Design review of a minibinder against Deferribacter CheW

The binder covered a largely hydrophobic surface of the chemotaxis protein CheW from Deferribacter, formed by several strands, a proline-containing loop and the end of a helix, with charged residues along its edges. The binder had 63 residues and faced this surface with two helices and their connecting loop. All structures and binding effects described here came from computational prediction, and none was measured in a laboratory.

Target sequence: MIKELLNKKLKREVIVVKKDEKSFIQFKVGGISLLLDMSNVFVVLEYKQIVELPGAPSHILGIIYYQGEVIPIVDLKGIFNEATTFRTENTRFVIIKYNNELIGIFADEVLGIKNINKALLKQTDEDFFSATVKLSDEINKVIDIEKFYNKLKVS

Starting binder: QKKKFRKKLIKWAKKWAKKAAKKLKDNGNPDNPRVYKRIFRIILRFFGVDFPEEEEEEEEEEQ

Predicted starting complex, target first:
Amino acid sequence: MIKELLNKKLKREVIVVKKDEKSFIQFKVGGISLLLDMSNVFVVLEYKQIVELPGAPSHILGIIYYQGEVIPIVDLKGIFNEATTFRTENTRFVIIKYNNELIGIFADEVLGIKNINKALLKQTDEDFFSATVKLSDEINKVIDIEKFYNKLKVS
Amino acid sequence: QKKKFRKKLIKWAKKWAKKAAKKLKDNGNPDNPRVYKRIFRIILRFFGVDFPEEEEEEEEEEQ
């Protein structure tokens, strides 16, 4: 499975998931540390040339083609009204799937898979997040997949 | 909201879906109707226009 391949590629970060823990992919966009439930991760890709869509909202960078799928790539910095996103060797596309719909998140860096005790998640109603958690003195924001997909449909 | 505005938006989306599909083909990706239709749906979704799921071909209407 693609998730198993992703886990092997990020290997040795997590080999055992304890009771009352959830597994997240941790990644960065514009200095913001984000967490997304691994159950929604379809695949993580290295940079591929994006085909731009003229007139798209600022958070839509364009599309890519991957194994028969056309996948829109979004930049959360565009939602945050921040500066242009630059590709680096650390750039990854975090491809997520919700209701049979694929969307790629342009990540400046993928940090790995984190298993987090659910009791450490502090609920929030901020933007498209469900919770926050402090990891190594840095606040991480958990994406609510449903809120996120709904946010992307509003221009 | 008006039917006329929605038709104009659909025409615009078809135009740019064709251009994007051509760019994907130029980059060595498959050129087939499924790619075009997928791009078209993506464009409409992000401009707040839902496309009927049961309809794979676009209807064209005059202004």
């Amino acid at each position: 499975m693609i998730k198993e391949l992703l886990n092997k590629k990020l290997k040795r970060e997590v080999i055992v998931v304890k009771k009352d823990e959830k597994s997240f992919i941790q990644f960065k966009v514009g200095g913001i540390s984000l967490l997304l439930d691994m159950s929604n991760v379809f695949v993580v890709l290295e940079y591929k040339q994006i085909v731009e869509l003229p007139g798209a909202p600022s958070h839509i960078l364009g599309i890519i083609y991957y194994q028969g799928e056309v996948i829109p790539i979004v930049d959360l910095k565009g939602i945050f009204n921040e500066a242009t996103t630059f590709r680096t060797e650390n750039t990854r596309f975090v491809i997520i799937k919700y209701n049979n719909e694929l969307i790629g998140i342009f990540a400046d860096e993928v940090l790995g898979i984190k298993n987090i005790n659910k009791a450490l998640l502090k609920q929030t109603d901020e933007d498209f997040f469900s919770a926050t958690v402090k990891l190594s003195d840095e606040i991480n924001k958990v994406i609510d997949i449903e809120k996120f997909y709904n946010k992307l449909k509003v221009s | 909201q008006k039917k006329k505005f929605r038709k104009k938006l659909i025409k615009w989306a078809k135009k740019w879906a064709k251009k994007a599909a051509k760019k994907l083909k130029d980059n060595g990706n498959p050129d087939n109707p499924r790619v075009y239709k997928r791009i078209f749906r993506i464009i409409l979704r992000f401009f707040g226009v839902d496309f009927p799921e049961e309809e794979e071909e676009e209807e064209e209407e005059e202004q």

At the start, the binder's first helix lay along target V51, P54 and G55, and its loop met target Y65. Its second helix ran from target E69 and V70 across P72 to L152 and K153. Each mutant was built on the baseline, the best design up to that point, and compared with it. All mutations were in the binder.

The K23->V, N29->L mutant was predicted to be a weaker binder than the baseline. Binder K23 had rested against target V51, and binder N29 against target Y65. Both replacements were more hydrophobic, but the mutant could not be placed reliably on the target, so the cause remained unclear. The starting design stayed the baseline.

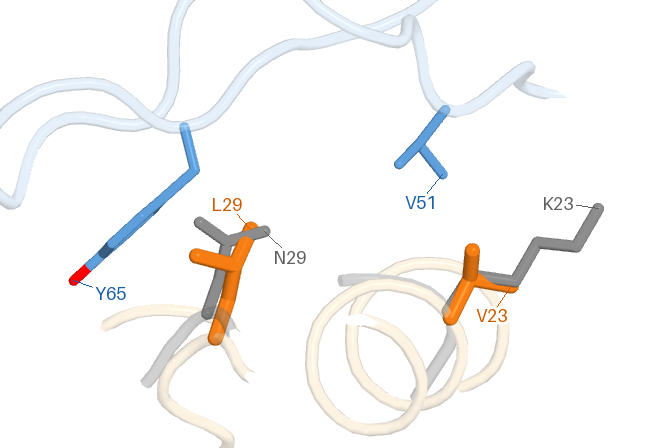
K23->V and N29->L near target V51 and Y65, with old side chains gray, new ones orange and target residues blue. Only one of the repeated predictions is pictured each time, with dashes for its possible hydrogen bonds; the text goes by what most predictions agree on, which may be fewer bonds.

Carrying L24->V and I39->V, the binder was about unchanged in predicted binding. Position 24 traded target V51 and I63 for Y65, while position 39 lost target I63 and only grazed L53 and V70. New contacts, including a hydrogen bond from binder N32 to target Y65, may have offset the shorter side chains. Neither mutation was kept.

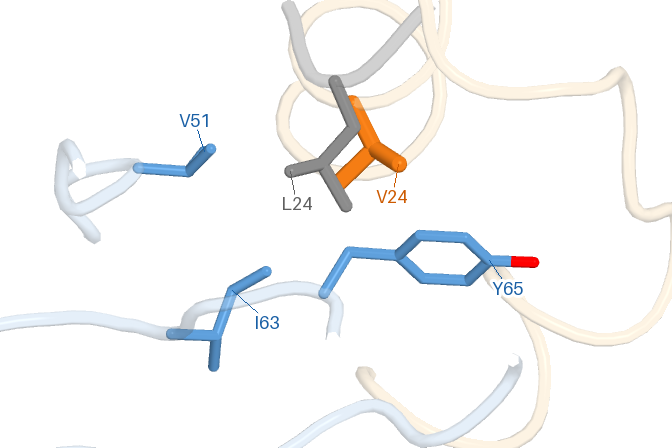
L24->V with target V51, I63 and Y65.

Binding was modelled for R41->K with R45->F, which helped. Position 41 had no steady target contact in either form. Binder R45 had formed a salt bridge with target E101 but also sat near the like charge of target K153. Phenylalanine gave up the bridge and lay against K153, plausibly replacing repulsion with nonpolar contact. Binder F46 also gained target V74 and a backbone hydrogen bond with V154. This pair became the baseline.

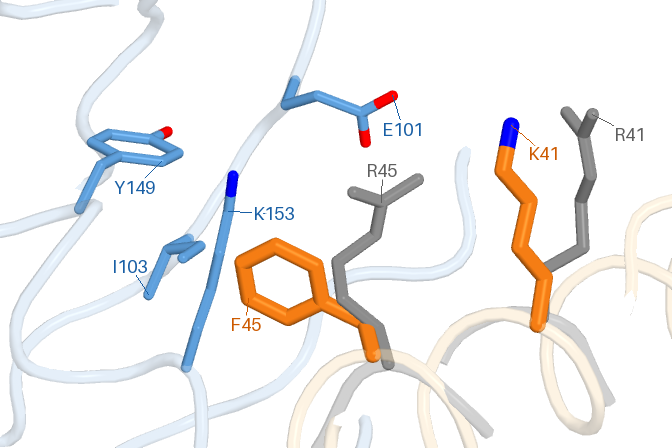
R45->F and R41->K with target E101, I103, Y149 and K153.

Versus the new baseline, A20->P, V35->L and I39->K together were predicted to bind far worse. Binder V35 and I39 had touched target V70 and I63 respectively, and the mutant had no trustworthy placement. Proline could have disrupted the first helix, and lysine put a charge against a hydrophobic patch, but these effects were not separated. The set was discarded.

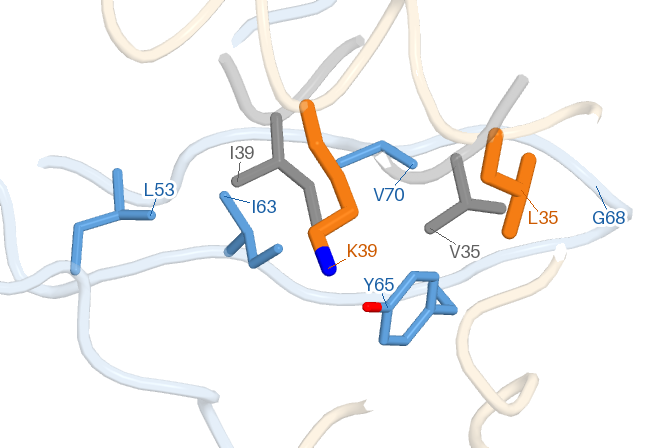
I39->K and V35->L with target L53, I63, Y65, G68 and V70.

The I43->L, F46->L mutant was computed to be a weaker binder and was dropped. Binder I43 had only brushed target L53, whereas F46 had sat among target I60, P72, V74 and L152. Losing the ring may have loosened that fit, though the mutant's position was too uncertain to show it.

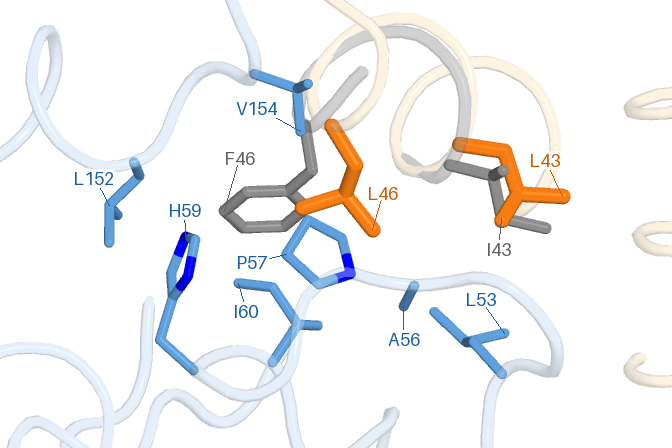
F46->L and I43->L with target L53, A56, P57, I60 and L152.

Carrying R38->Q, I43->L and F47->H, the binder was greatly improved in predicted binding. Binder R38 had simply leaned on target V70, while glutamine also hydrogen-bonded to target E69 and the V70 backbone. Binder L43 settled against target L53 and A56. Histidine at 47 retained target P57 and hydrogen-bonded to the G55 backbone, which phenylalanine's side chain cannot do. Binder K23 also gained a salt bridge with target E52. Polar groups beside a snugger hydrophobic centre probably suited this surface, and all three mutations entered the baseline with shared credit.

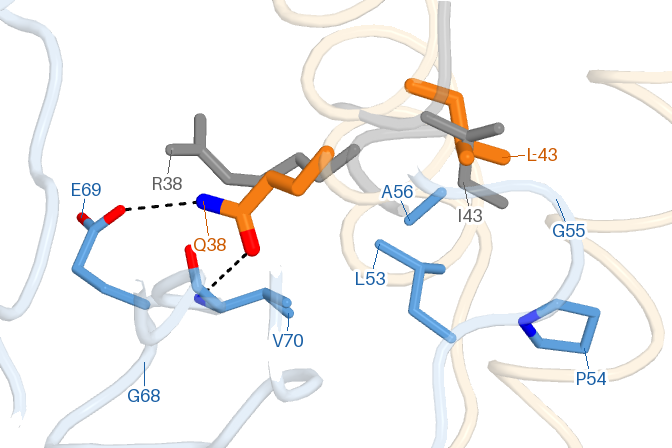
R38->Q and I43->L with target L53, A56, G68, E69 and V70.

Binding was modelled for P30->V, V35->A and F46->L, which hurt it badly. Valine at 30 still met target Y65, but alanine at 35 lost Y65 and scarcely reached V70. Leucine at 46 lost target P72, V74 and I103. Thinning both ends of the second helix's contact face may have been too much, and the baseline stood.

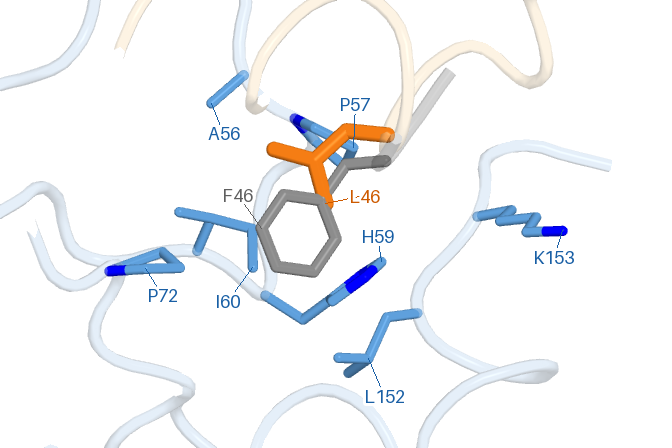
F46->L with target P57, I60, P72 and L152.

Versus the baseline, N29->G with R34->K was predicted to bind about equally well. Glycine gave up target Y65, which binder L24 picked up. Lysine reproduced neither the arginine's salt bridge with target E69 nor its hydrogen bond to the G68 backbone, though binder Q38 took over the latter. These edge contacts appeared replaceable, and the pair was not adopted.

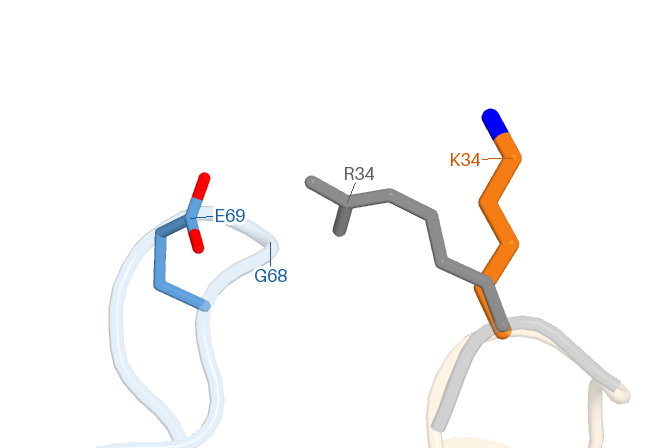
R34->K with target G68 and E69.

The D26->K, F46->L mutant was a much weaker binder in the prediction and was set aside. Position 26 had no lasting target contact before or after. Leucine at 46 lost target P72, V74, I103 and L152, and the salt bridge from binder K23 to target E52 disappeared. The charge reversal might have unsettled the first helix, but its share of the loss was unknown.

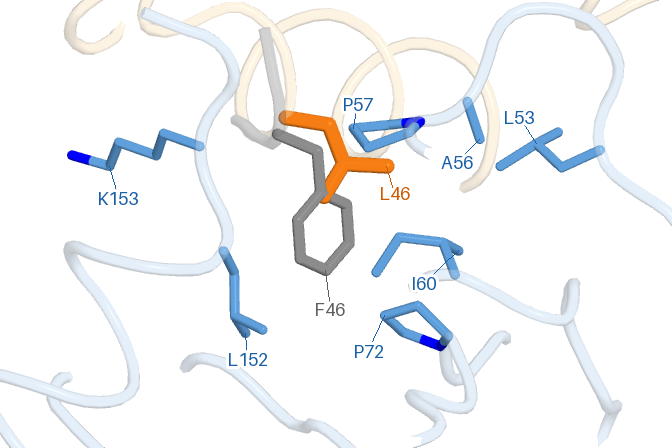
F46->L with target L53, P57, I60, P72 and L152.

Carrying K19->E and N27->V, the binder was improved in computed binding. Position 19 skimmed target P54 in both forms. Binder N27 had rested on target V51, while valine only lightly met Q49 and V51. Binder Q38 gained a hydrogen bond to the target G68 backbone, but the mutated residues' own contacts did not explain the gain. Both mutations joined the baseline.

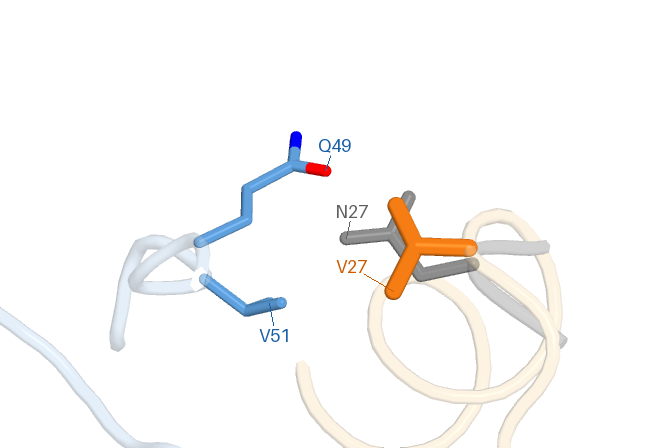
N27->V with target Q49 and V51.

Binding was modelled for L24->E, R34->L and F51->M, which hurt it severely and left no dependable placement. Binder L24 had covered target V51, I63 and V70, a poor setting for a carboxylate. Leucine at 34 could not make arginine's polar bonds, and binder F51 had made no steady contact. Burying a charge was a plausible cause, though not an isolated one. The baseline was retained.

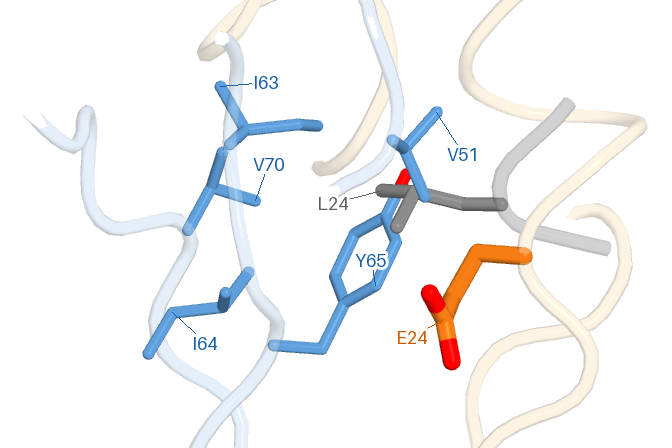
L24->E with target V51, I63, Y65 and V70.

Versus the baseline, R34->K with F46->L was expected to bind about as well, and was not kept. Lysine again let go of target G68 and E69. Leucine lost target P72, V74 and I103 but held P57, I60, L152 and the backbone bond with V154, while binder F45 moved from target I103 to L152. Leucine at 46 could therefore be tolerated despite its shorter reach.

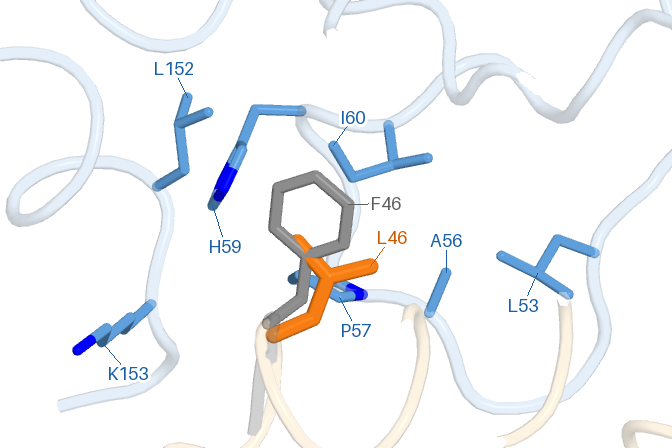
F46->L with target P57, I60, L152 and K153.

The A20->G, F46->L mutant was about the same as the baseline in predicted binding. Binder A20 had made only faint contacts, and glycine kept those with target P54 and I63. Leucine retained target P57, I60 and the V154 backbone bond. Binder E19 and K23 closed in on target P54, perhaps compensating for the lost ring. The baseline did not change.

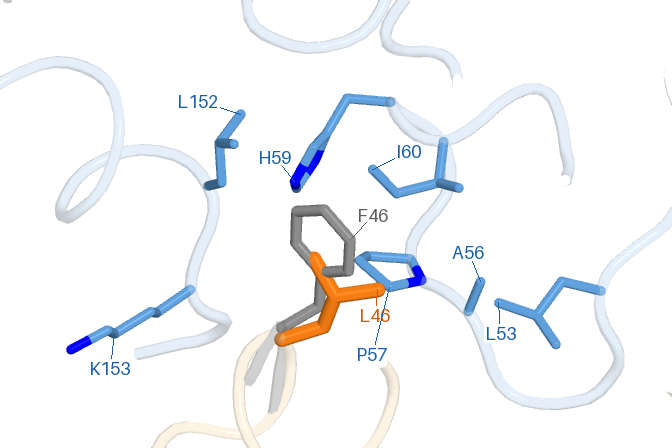
F46->L with target L53, A56, P57 and I60.

Carrying A20->Y and I39->F, the binder was heavily impaired in predicted binding and had no credible placement. Binder A20 had faced the target's V51 to P54 stretch and I63, and binder I39 had fitted against target I63 and V70. Two aromatic rings probably overfilled this space. Both were discarded.

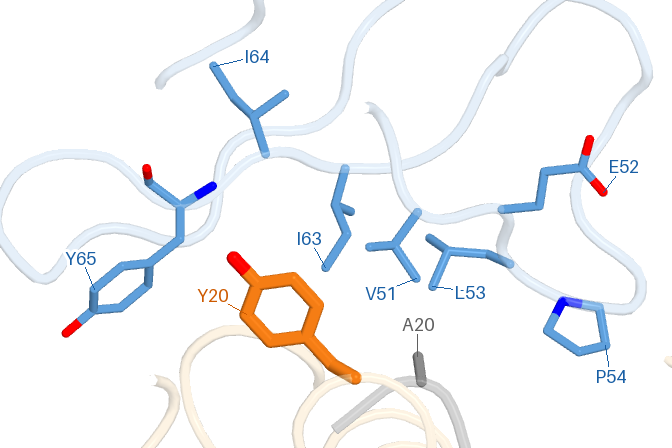
A20->Y with target V51, L53, P54 and I63.

Binding was modelled for P30->V, P33->A and F46->L, which hurt it. Target Y65 remained in contact with position 30, and position 33 had no steady partner. Leucine at 46 changed contacts just as it had alongside R34->K, so the contacts did not account for the poorer result. Removing two prolines may have loosened the turn into the second helix. The mutant was dropped.

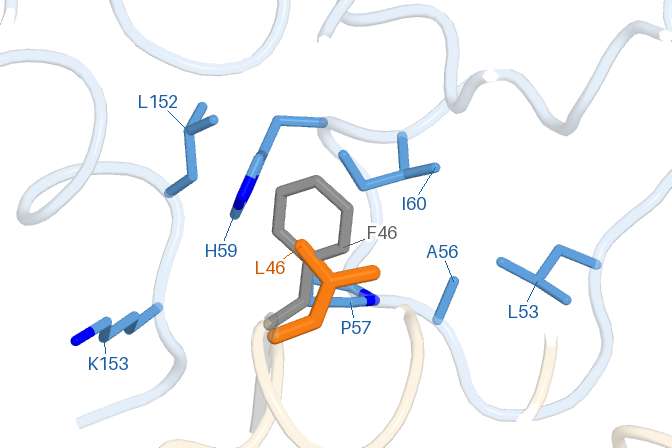
F46->L with target P57, H59, I60 and L152.

Versus the baseline, P30->R with F46->V was predicted to bind far worse. Arginine lost target Y65. Valine touched target L53, A56 and I60, abandoning the P72 and L152 side of the pocket and the V154 backbone bond. The whole binder shifted, suggesting that the original residues had helped to fix its position. Neither mutation was retained.

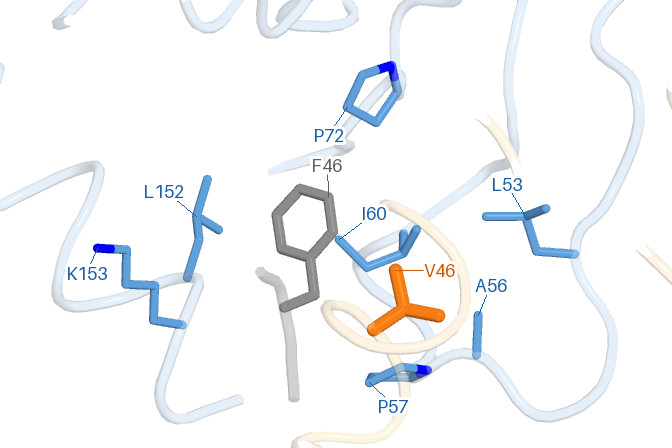
F46->V with target L53, A56, I60, P72 and L152.

The F5->A, N29->G, F51->L mutant showed no real difference from the baseline in modelled binding. Binder positions 5 and 51 had no steady target contact either way. Glycine at 29 again released target Y65, and binder L24 again moved there from target I63 and V70, possibly making up for it. The baseline stayed.

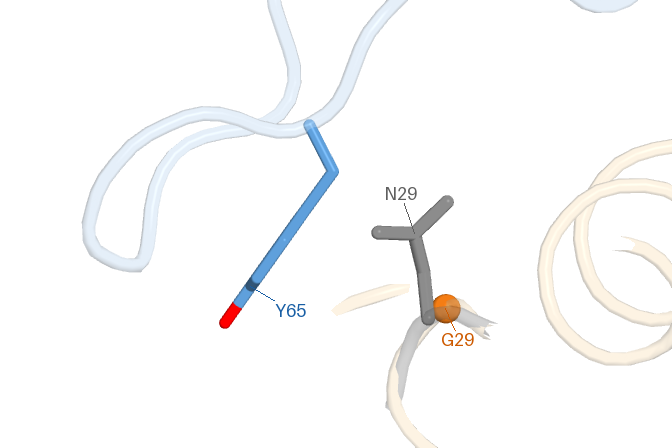
N29->G with target Y65.

Carrying F46->L and H47->R, the binder was impaired in predicted binding. Leucine again fell short of target P72, V74, I103 and L152. Arginine lost histidine's hydrogen bond to the target G55 backbone and only grazed V154. Weakening two adjacent contact points probably explained the decline, and the pair was left out.

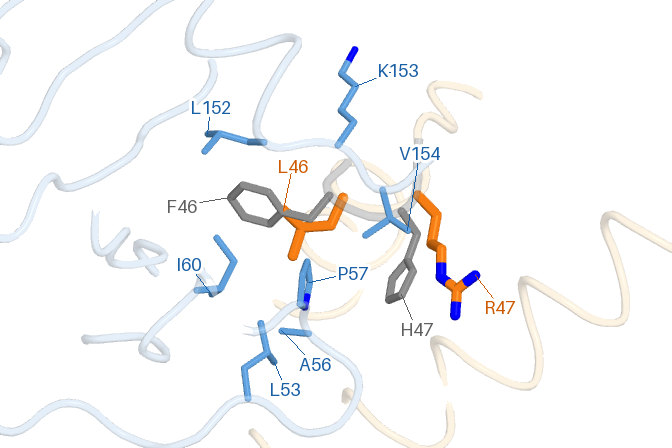
F46->L and H47->R with target A56, P57, I60 and V154.

Binding was modelled for E19->P with A20->G, which hurt it sharply. Both positions lost their light contact with target P54, and binder K23 lost its salt bridge with target E52. Glycine at 20 had been tolerated earlier, so the likelier cause was proline distorting the helix, alone or aided by its flexible neighbour. The baseline was unchanged.

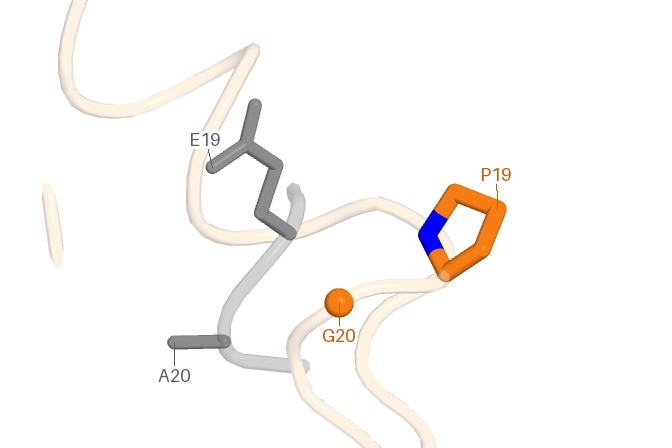
A20->G and E19->P, with the old binder laid onto the new pose and no target residue close enough to draw.

The best design overall was the baseline established by K19->E and N27->V, which also carried R38->Q, R41->K, I43->L, R45->F and F47->H. It had a confidently modelled interface and was predicted to bind far better than the start.

Final binder: QKKKFRKKLIKWAKKWAKEAAKKLKDVGNPDNPRVYKQIFKILLFFHGVDFPEEEEEEEEEEQ

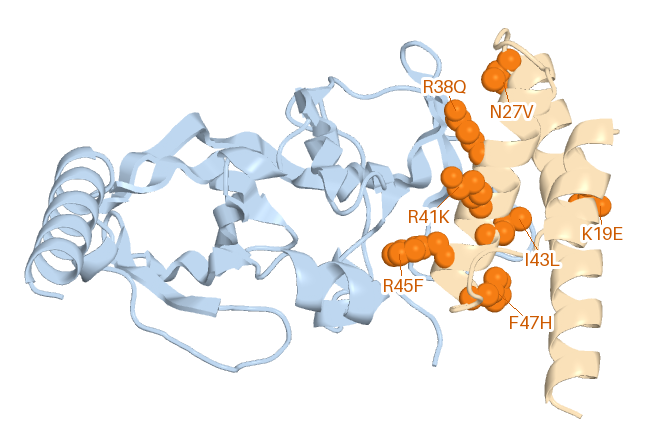
The whole final complex, with the target pale blue, the binder pale orange and side chains that differ from the start as orange spheres.

The predictions favored a continuous hydrophobic face on the binder. Phenylalanine at 46 filled the pocket of target P57, I60, P72, V74, I103 and L152 most fully; leucine was sometimes tolerated but never appeared in an improved mutant. Beside it, the best design placed F45 against target I103, Y149 and K153, and L43 against target L53 and A56. Aliphatic residues at binder 24, 35, 39 and 42 covered the strip from target V51 through I63 and V70 to P72, while binder W16 lay over target P54 and G55.

At the edges, the predictions favored hydrogen-bonding side chains: glutamine at binder 38 for target G68, E69 and V70, and histidine at binder 47 for the target G55 backbone. Binder K23 paired with target E52, whereas the contacts of binder N29 and R34 seemed dispensable. Judging from combined mutations, the predictions argued against charges at binder 24 or 39, aromatic bulk at 20 and 39, valine at 46, proline within the first helix and removal of the proline at 30.